Mutating a minibinder against a Mesorhizobium carrier domain

The target is a carrier domain-containing protein from Mesorhizobium sp.

Target sequence: MGGMKLIREVYTGVDWPLLDSFGEHRPSRLMQDQVTEAIYAAIEEVNLQLPHEQRLEKSLQTRFFGPDGSGLDSLGLVNLIVLVEQKVEEHAGKSISLVNDEVMSLSDSPFESVAKLSNFITSQLQS

Starting binder: SSEELMERLKNQFKGPNGEEIYERAIEKIKDAGLEVSPELEEILEMDYDEMIDALESEDIEKISLFLELLDAAYDKLRGR

The predicted pose of the binder on its target:
């Protein structure tokens, strides 16, 4: 029976985050990996528009901003937000907004690092 | 430097996704809920063509006001 394996191949590039057509549950780790890859794709595009010394590493530990102006400036952060929203929609097929009343009320910024942003976006997509 | 920043703005807003990036940036700034002066409010109402005209004419006053607005929104977006 090739249905389970064929369906996976036929669905190249797009997986449902929680359940596939096999009837098997997809772990939320797959969605988190898709979100992290979307963030990395956004970082690559942001880096094309940044001076070399301001370019971001594609790593879970990468910080988007730090004290005293390390990391992205205001233009860079807005650009990142727009691109992440675009890439997440492309990768996960669902639109999100990273600037809204919920985000603005958080005491712990989701924009501190790639890992925090990935966790935040994944939770938004699963809610 | 100011020359570097002007170059970045031109590359970003005149580039392949520039119109969408500009329109989304304005939307995100408005969503940040800033209190703005009437002068800055006029900048918020600029459409893409007006921003491009300002960049091409190197209208330093308009560009400086836009950057002031961006910096204020950036502080707010960091969860100030």
């Amino acid at each position: 029976m090739g249905g389970m394996k064929l369906i996976r191949e036929v669905y190249t590039g797009v997986d449902w985050p929680l359940l596939d057509s096999f009837g098997e549950h997809r772990p939320s780790r797959l969605m988190q990996d898709q979100v992290t890859e979307a963030i990395y794709a956004a970082i690559e595009e942001v880096n094309l528009q940044l001076p070399h010394e301001q370019r971001l590493e594609k790593s879970l530990q990468t910080r988007f901003f730090g004290p005293d102006g390390s990391g992205l400036d205001s233009l860079g952060l807005v650009n990142l937000i727009v691109l992440v929203e675009q890439k997440v929609e492309e990768h996960a097929g669902k639109s999100i907004s990273l600037v809204n009343d919920e985000v603005m009320s958080l005491s712990d910024s989701p924009f501190e690092s790639v890992a925090k942003l990935s966790n935040f976006i994944t939770s938004q997509l699963q809610s | 430097s100011s020359e570097e920043l002007m170059e970045r703005l031109k590359n970003q807003f005149k580039g392949p996704n520039g119109e969408e990036i500009y329109e989304r940036a304005i939307e995100k700034i408005k969503d940040a809920g800033l209190e703005v002066s009437p002068e800055l409010e006029e900048i918020l109402e600029m459409d893409y063509d007006e921003m491009i005209d300002a960049l091409e004419s190197e209208d330093i006053e308009k560009i400086s006001l836009f950057l002031e607005l961006l910096d204020a929104a950036y502080d707010k977006l960091r969860g100030r």

All structures and binding outcomes here are computed predictions, and none has been measured.

Q: Trial 1 makes I21T and E41Q in the starting binder, our first reference. I21, on helix 2, packs against target V82; E41, on helix 3, has no steady target contact. Claim: variant and reference are predicted to bind about equally. True or false?

A: False; predicted binding is far better, and the variant becomes the reference. T21 only grazes target N79 and V82, and Q41 stays off the target. Binder R24 gains a salt bridge to target E89, and binder L70 meets target V78. A smaller residue at 21 may let the helices settle closer, though neither mutation is tested alone.

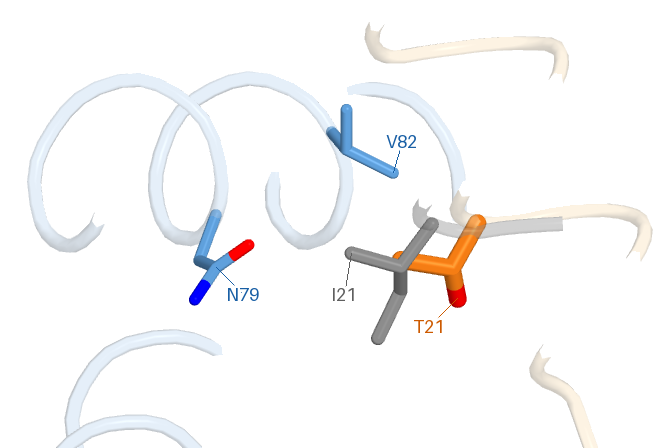
I21T beside target N79 and V82, with the old side chain gray, the new one orange and target residues blue. These views use one predicted model apiece and draw its polar contacts as dashes; a bond that most other predictions lack is treated as absent in the text.

Q: Trial 2 makes E20Q and K28E on helix 2. E20 hydrogen-bonds to target Q86; K28 contacts target I81, S97 and V99 and forms a salt bridge with E85. Before these go on the order sheet, do they hurt predicted binding?

A: Yes, it suffers, so the reference stays. The binder shifts, Q20 rests on target V82, and E28 keeps only target V99. Reversing the charge near target E85 is a plausible cause.

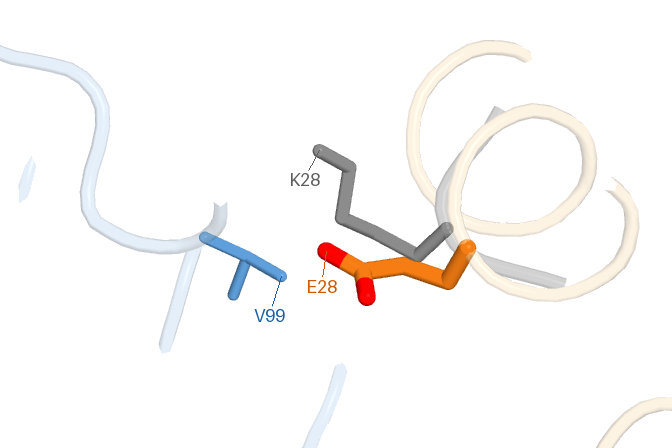
K28E with target V99, the old binder overlaid on the new pose.

Q: Trial 3 makes L67R on helix 5, where the leucine has no steady target contact. Does this affect predicted binding?

A: It seems to: binding improves greatly in the model, and L67R is carried forward. R67 makes no steady contact either, so the contacts do not explain the gain.

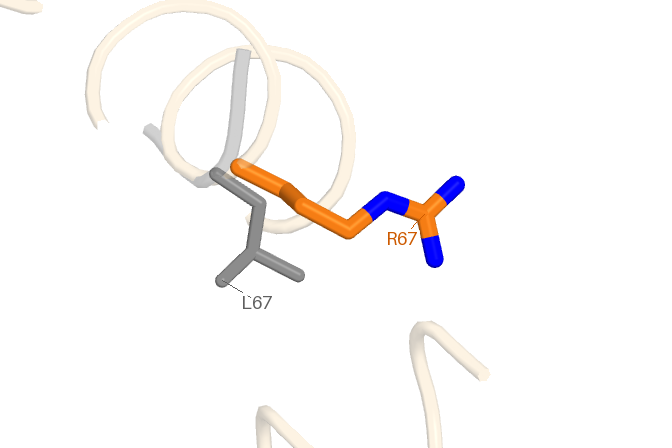
L67R, with no target residue close enough to draw.

Q: Trial 4 makes M46L, at a loop position with no steady target contact. Is predicted binding diminished?

A: No, it is about the same, and the reference keeps M46. L46 also stays off the target, which likely makes this hydrophobic swap easy to tolerate.

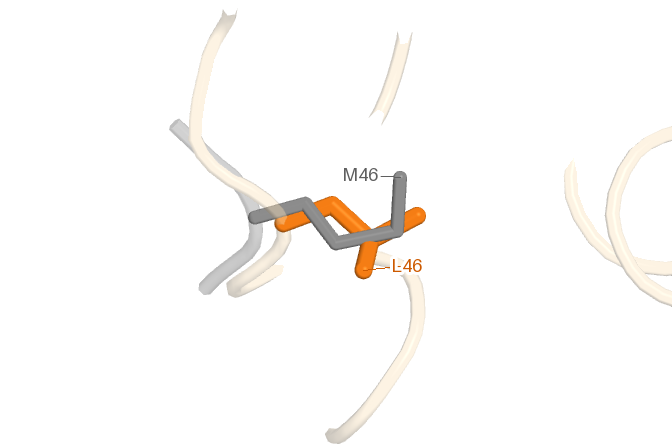
M46L, with no target residue near enough to show.

Q: Trial 5 makes L9S, K28R, D31E and L77N. L9, on helix 1, touches target L75; K28 pairs with target E85; D31 touches target V99. Binder L77, on helix 5, sits among target L77, I81, V99 and F111. Claim: predicted binding matches the reference. True or false?

A: False; it is far worse, and the mutations are dropped. The binder moves, and S9 and N77 lose steady contact. R28 pairs with target D101, whose charge also lies near E31. Replacing leucines with polar residues probably costs hydrophobic packing.

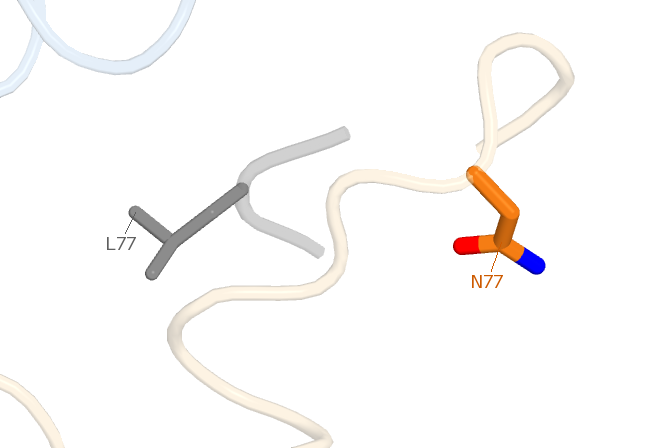
L77N, with the old binder overlaid on the new pose and no target residue in drawing range.

Q: Trial 6 makes R8Q, E20D, K28R and L77R. R8, on helix 1, forms a salt bridge with target D73 and touches target L75. E20 grazes target Q86, K28 pairs with target E85, and binder L77 fills its hydrophobic site. Would ordering this variant mean weaker predicted binding?

A: Yes, far weaker; the reference stands. In a shifted pose, Q8 and D20 hardly reach the target, R28 keeps only target I81, and R77 contacts only target M104. Lost salt bridges and lost packing could both contribute.

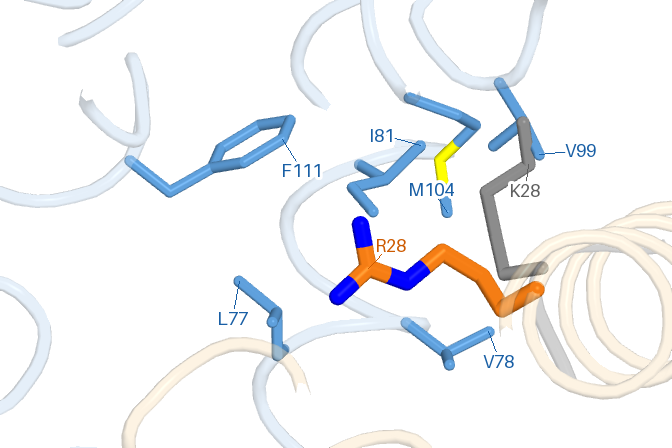
K28R with target L77, V78, I81, V99, M104 and F111, the old binder overlaid on the new pose.

Q: Trial 7 makes R78Y on helix 5, where the arginine lies against target F65. Tell me whether predicted binding changes.

A: It seems to: it weakens sharply, so R78 stays. Y78 touches target F65, L77 and F111, but binder L77 loses target I81, F111 and its backbone hydrogen bond to target S109. The ring appears to gain contacts by displacing its neighbor.

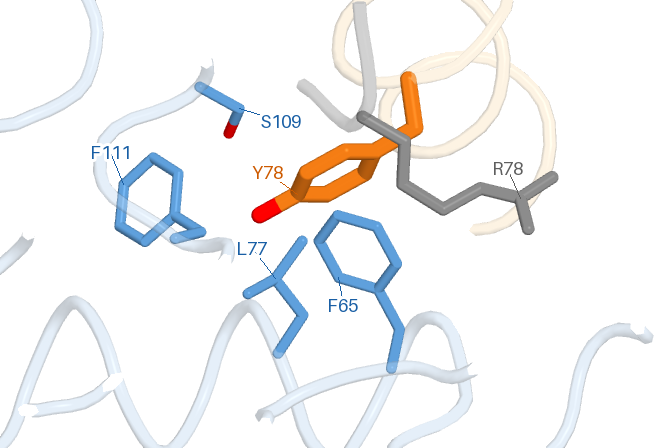
R78Y with target F65, L77, S109 and F111.

Q: Trial 8 makes R8Y, replacing the arginine that contacts target D73 and L75. Is modelled binding diminished?

A: Yes, greatly, and the mutation is discarded. Y8 still packs against target L75 but cannot form the salt bridge with D73, suggesting that the charge matters more than the packing.

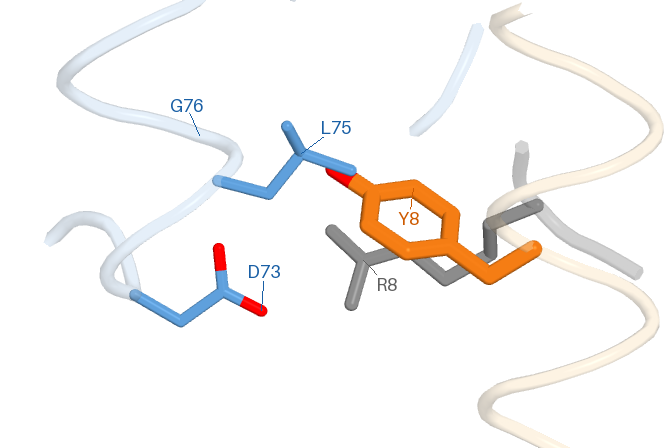
R8Y with target D73, L75 and G76.

Q: Trial 9 makes Q12L, R24M, D31G and A32S. Q12 hydrogen-bonds to target N79. R24 lies against target V82 and Q86 and pairs with E85 and E89. D31 touches target V99, while A32 grazes target V99 and M104. Claim: predicted binding stays level. True or false?

A: False; it is better, and all four mutations enter the reference. L12 packs against target N79, and M24 against target V82, E85 and Q86; G31 and S32 make only glancing contact. Nonpolar packing may outweigh the lost polar bonds, which compete with water, but no single mutation can be credited.

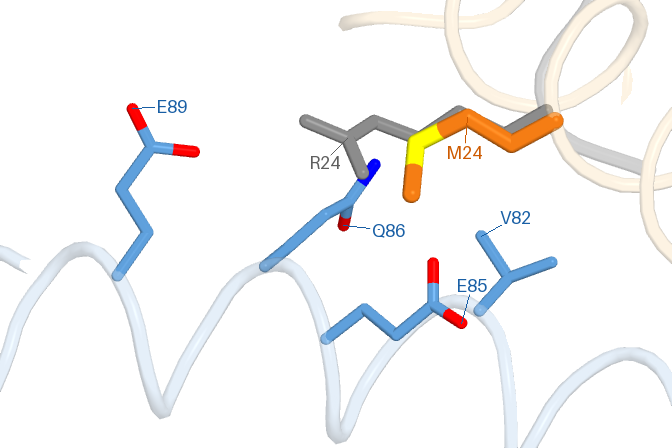
R24M with target V82, E85, Q86 and E89.

Q: Trial 10 makes R8E and Y74Q. R8 pairs with target D73. Y74, on helix 5, hydrogen-bonds to the backbone of target L72 and packs against target L72, D73, S74 and L77. Before we order it, does this pair hurt predicted binding?

A: Yes, badly; the reference is unchanged. The pose shifts, with E8 close to the like charge of target D73. Q74 keeps the hydrogen bond but packs only against target S74. Repulsion and loss of the ring's broad surface are both likely costs.

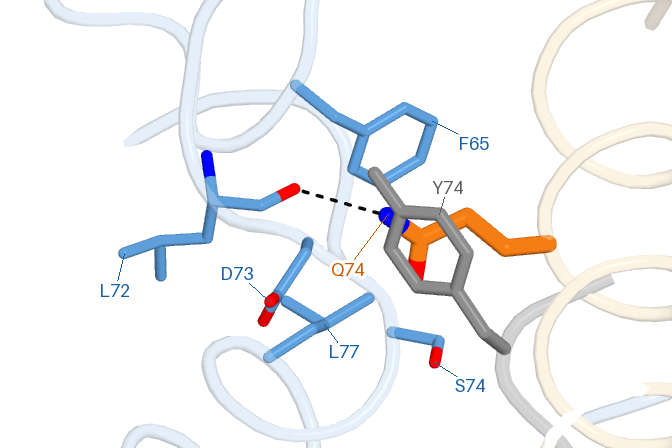
Y74Q with target F65, L72, D73, S74 and L77.

Q: Trial 11 makes L12S and G31W. L12 rests on target N79, and G31 skims target V99, N100 and M104. Do they affect predicted binding?

A: They seem to: it becomes far weaker, and neither is kept. S12 touches target L75 and hydrogen-bonds to N79, while W31 meets target D101 and M104. The binder shifts, and its K28 loses packing against target I81 and E85. The bulky tryptophan may push helix 2 out of place.

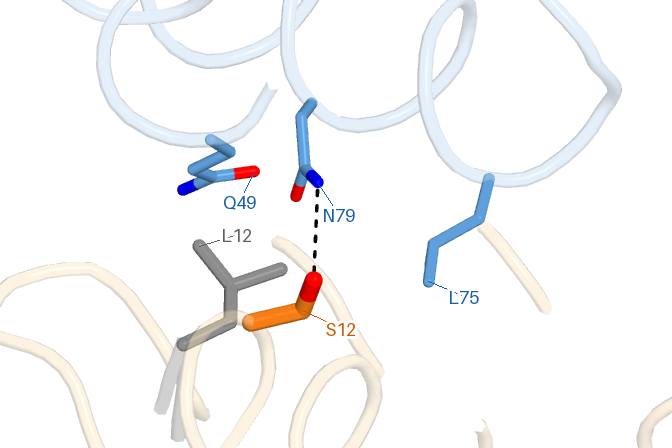
L12S with target Q49, L75 and N79.

Q: Trial 12 makes R8I, at the position contacting target D73 and L75. Is predicted binding diminished?

A: Yes, severely, so R8 remains. I8 packs against target L75 and N79 in a shifted pose. Binder R67 takes up a salt bridge with target D73, but this apparently cannot replace the one from position 8.

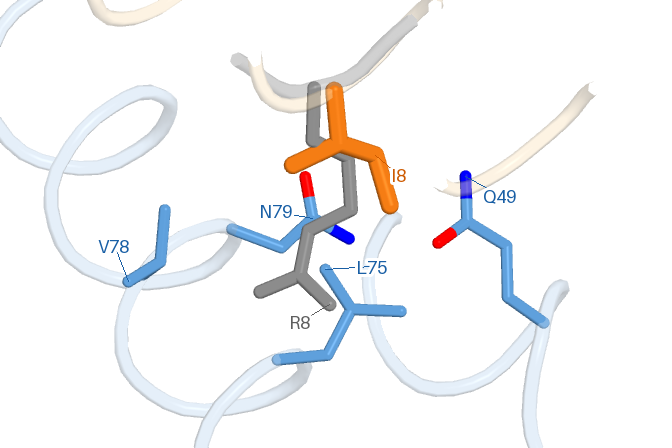
R8I with target Q49, L75, V78 and N79, the old binder overlaid on the new pose.

Q: Trial 13 makes M24I, A25Y, K76G and L77V. M24 covers target V82, E85 and Q86; A25 grazes target V78 and V82; K76 grazes target M104. Binder L77 contacts target L77, I81, V99, M104 and F111. Claim: predicted binding is about equal to the reference's. True or false?

A: False; it is far worse, and the set is dropped. Y25 gains packing around target N79, but I24 keeps only target V82, G76 loses contact, and V77 misses target I81 and V99. The tyrosine may wedge the partners apart while the shorter side chains leave gaps.

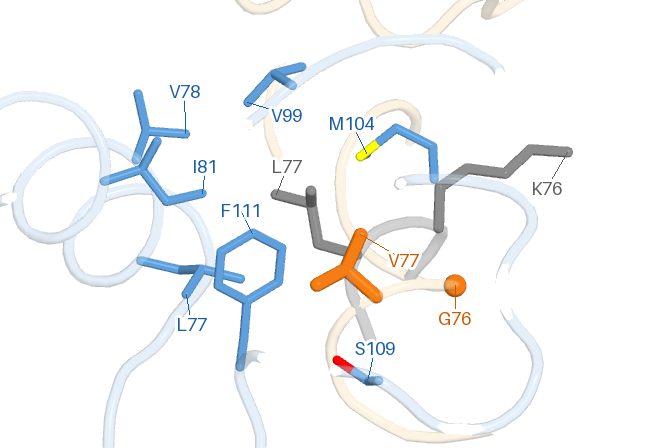
L77V and K76G with target L77, V78, I81, V99, M104, S109 and F111.

Q: Trial 14 makes R8K, again changing the partner of target D73 and L75. Before it goes on the order sheet, does it hurt predicted binding?

A: No, it is essentially neutral, and the reference keeps R8. K8 loses the packing against target L75 but retains the salt bridge to D73. Of the replacements tried here, only lysine keeps the positive charge, which probably explains why it is tolerated.

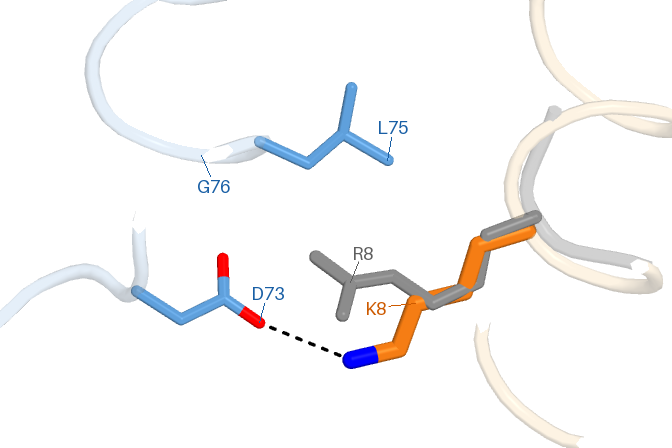
R8K with target D73, L75 and G76.

Q: Trial 15 makes L12M, K28T, L70Y and L77H. L12 touches target N79, K28 pairs with target E85, L70 covers target L75 and V78, and binder L77 occupies the hydrophobic site by target F111. Tell me whether predicted binding is affected.

A: It seems to be: it is far weaker, and the reference holds. The model cannot place this variant reliably, so no new contacts can be read. Changing several interface residues together may simply remove too much support.

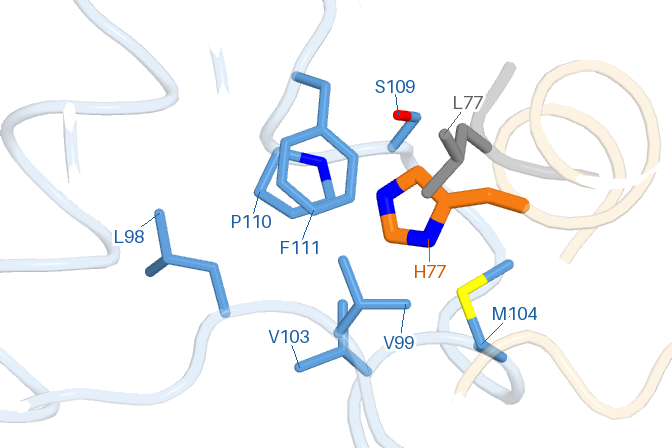
L77H near target V99, M104, S109 and F111, the variant overlaid on the earlier design's pose.

Q: Trial 16 makes L9A, E20K, M24L and L70S. L9 touches target L75, E20 grazes target Q86, M24 covers target V82, E85 and Q86, and L70 touches target L75 and V78. Is computed binding diminished?

A: Yes, greatly; none is carried forward. The binder shifts, K20 pairs with target E85, and L24 moves to target V78, I81 and V99. A9 loses contact, and S70 only hydrogen-bonds to target S74. The new bonds probably cannot repay the loss of leucine packing around target L75.

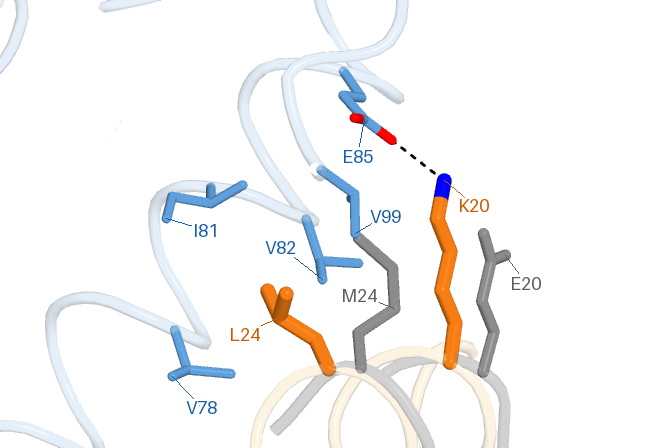
M24L and E20K with target V78, I81, V82, E85 and V99, the old binder overlaid on the new pose.

Q: Trial 17 makes T21R and Y74L. T21 skims target N79, V82 and Q86; Y74 packs against target L72, D73, S74 and L77 and hydrogen-bonds to the L72 backbone. Claim: variant and reference are predicted to bind about equally. True or false?

A: False; the variant is predicted to bind worse and is set aside. R21 forms a salt bridge with target E45. L74 touches target S74 and V78 but loses the hydrogen bond. With trial 10, this suggests that tyrosine suits the site by offering both a ring and a hydroxyl, though neither trial isolates it.

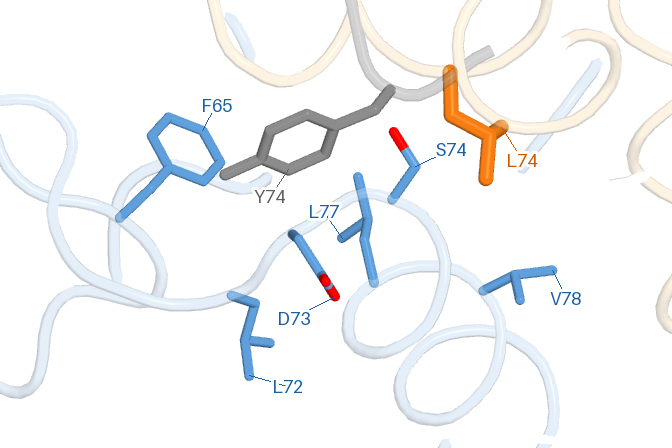
Y74L with target F65, L72, D73, S74, L77 and V78.

The best design overall comes from trial 9 and is predicted to bind far better than the start, with a confidently modelled interface. It carries Q12L, I21T, R24M, D31G, A32S, E41Q and L67R.

Final binder: SSEELMERLKNLFKGPNGEETYEMAIEKIKGSGLEVSPELQEILEMDYDEMIDALESEDIEKISLFRELLDAAYDKLRGR

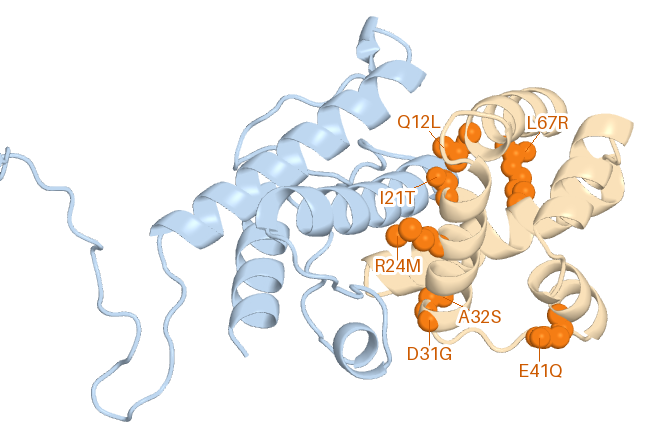
The final complex, with the target pale blue, the binder pale orange and side chains that differ from the start as orange spheres.

Most clearly, the predictions favor arginine or lysine at binder position 8, facing target D73. They also favor leucines at 9 and 70 around target L75, and leucine at 77 in the hydrophobic site formed by target L77, I81, V99, M104 and F111. Binder Y74 supplies packing and a hydrogen bond at target L72, and binder K28 pairs with target E85 while lying across I81 and V99. These preferences beyond position 8 rest on combined mutations, as do those for L12, a small residue at 21 and M24 along the target helix bearing N79 and V82. Arginine is favored at 67, for reasons the contacts leave open.

The predictions argue against losing the positive charge at 8, making the interface leucines smaller or polar, and placing tyrosine at 78. Large rings at 25 and 31 are also suspect: new contacts seem to help little when they displace existing ones.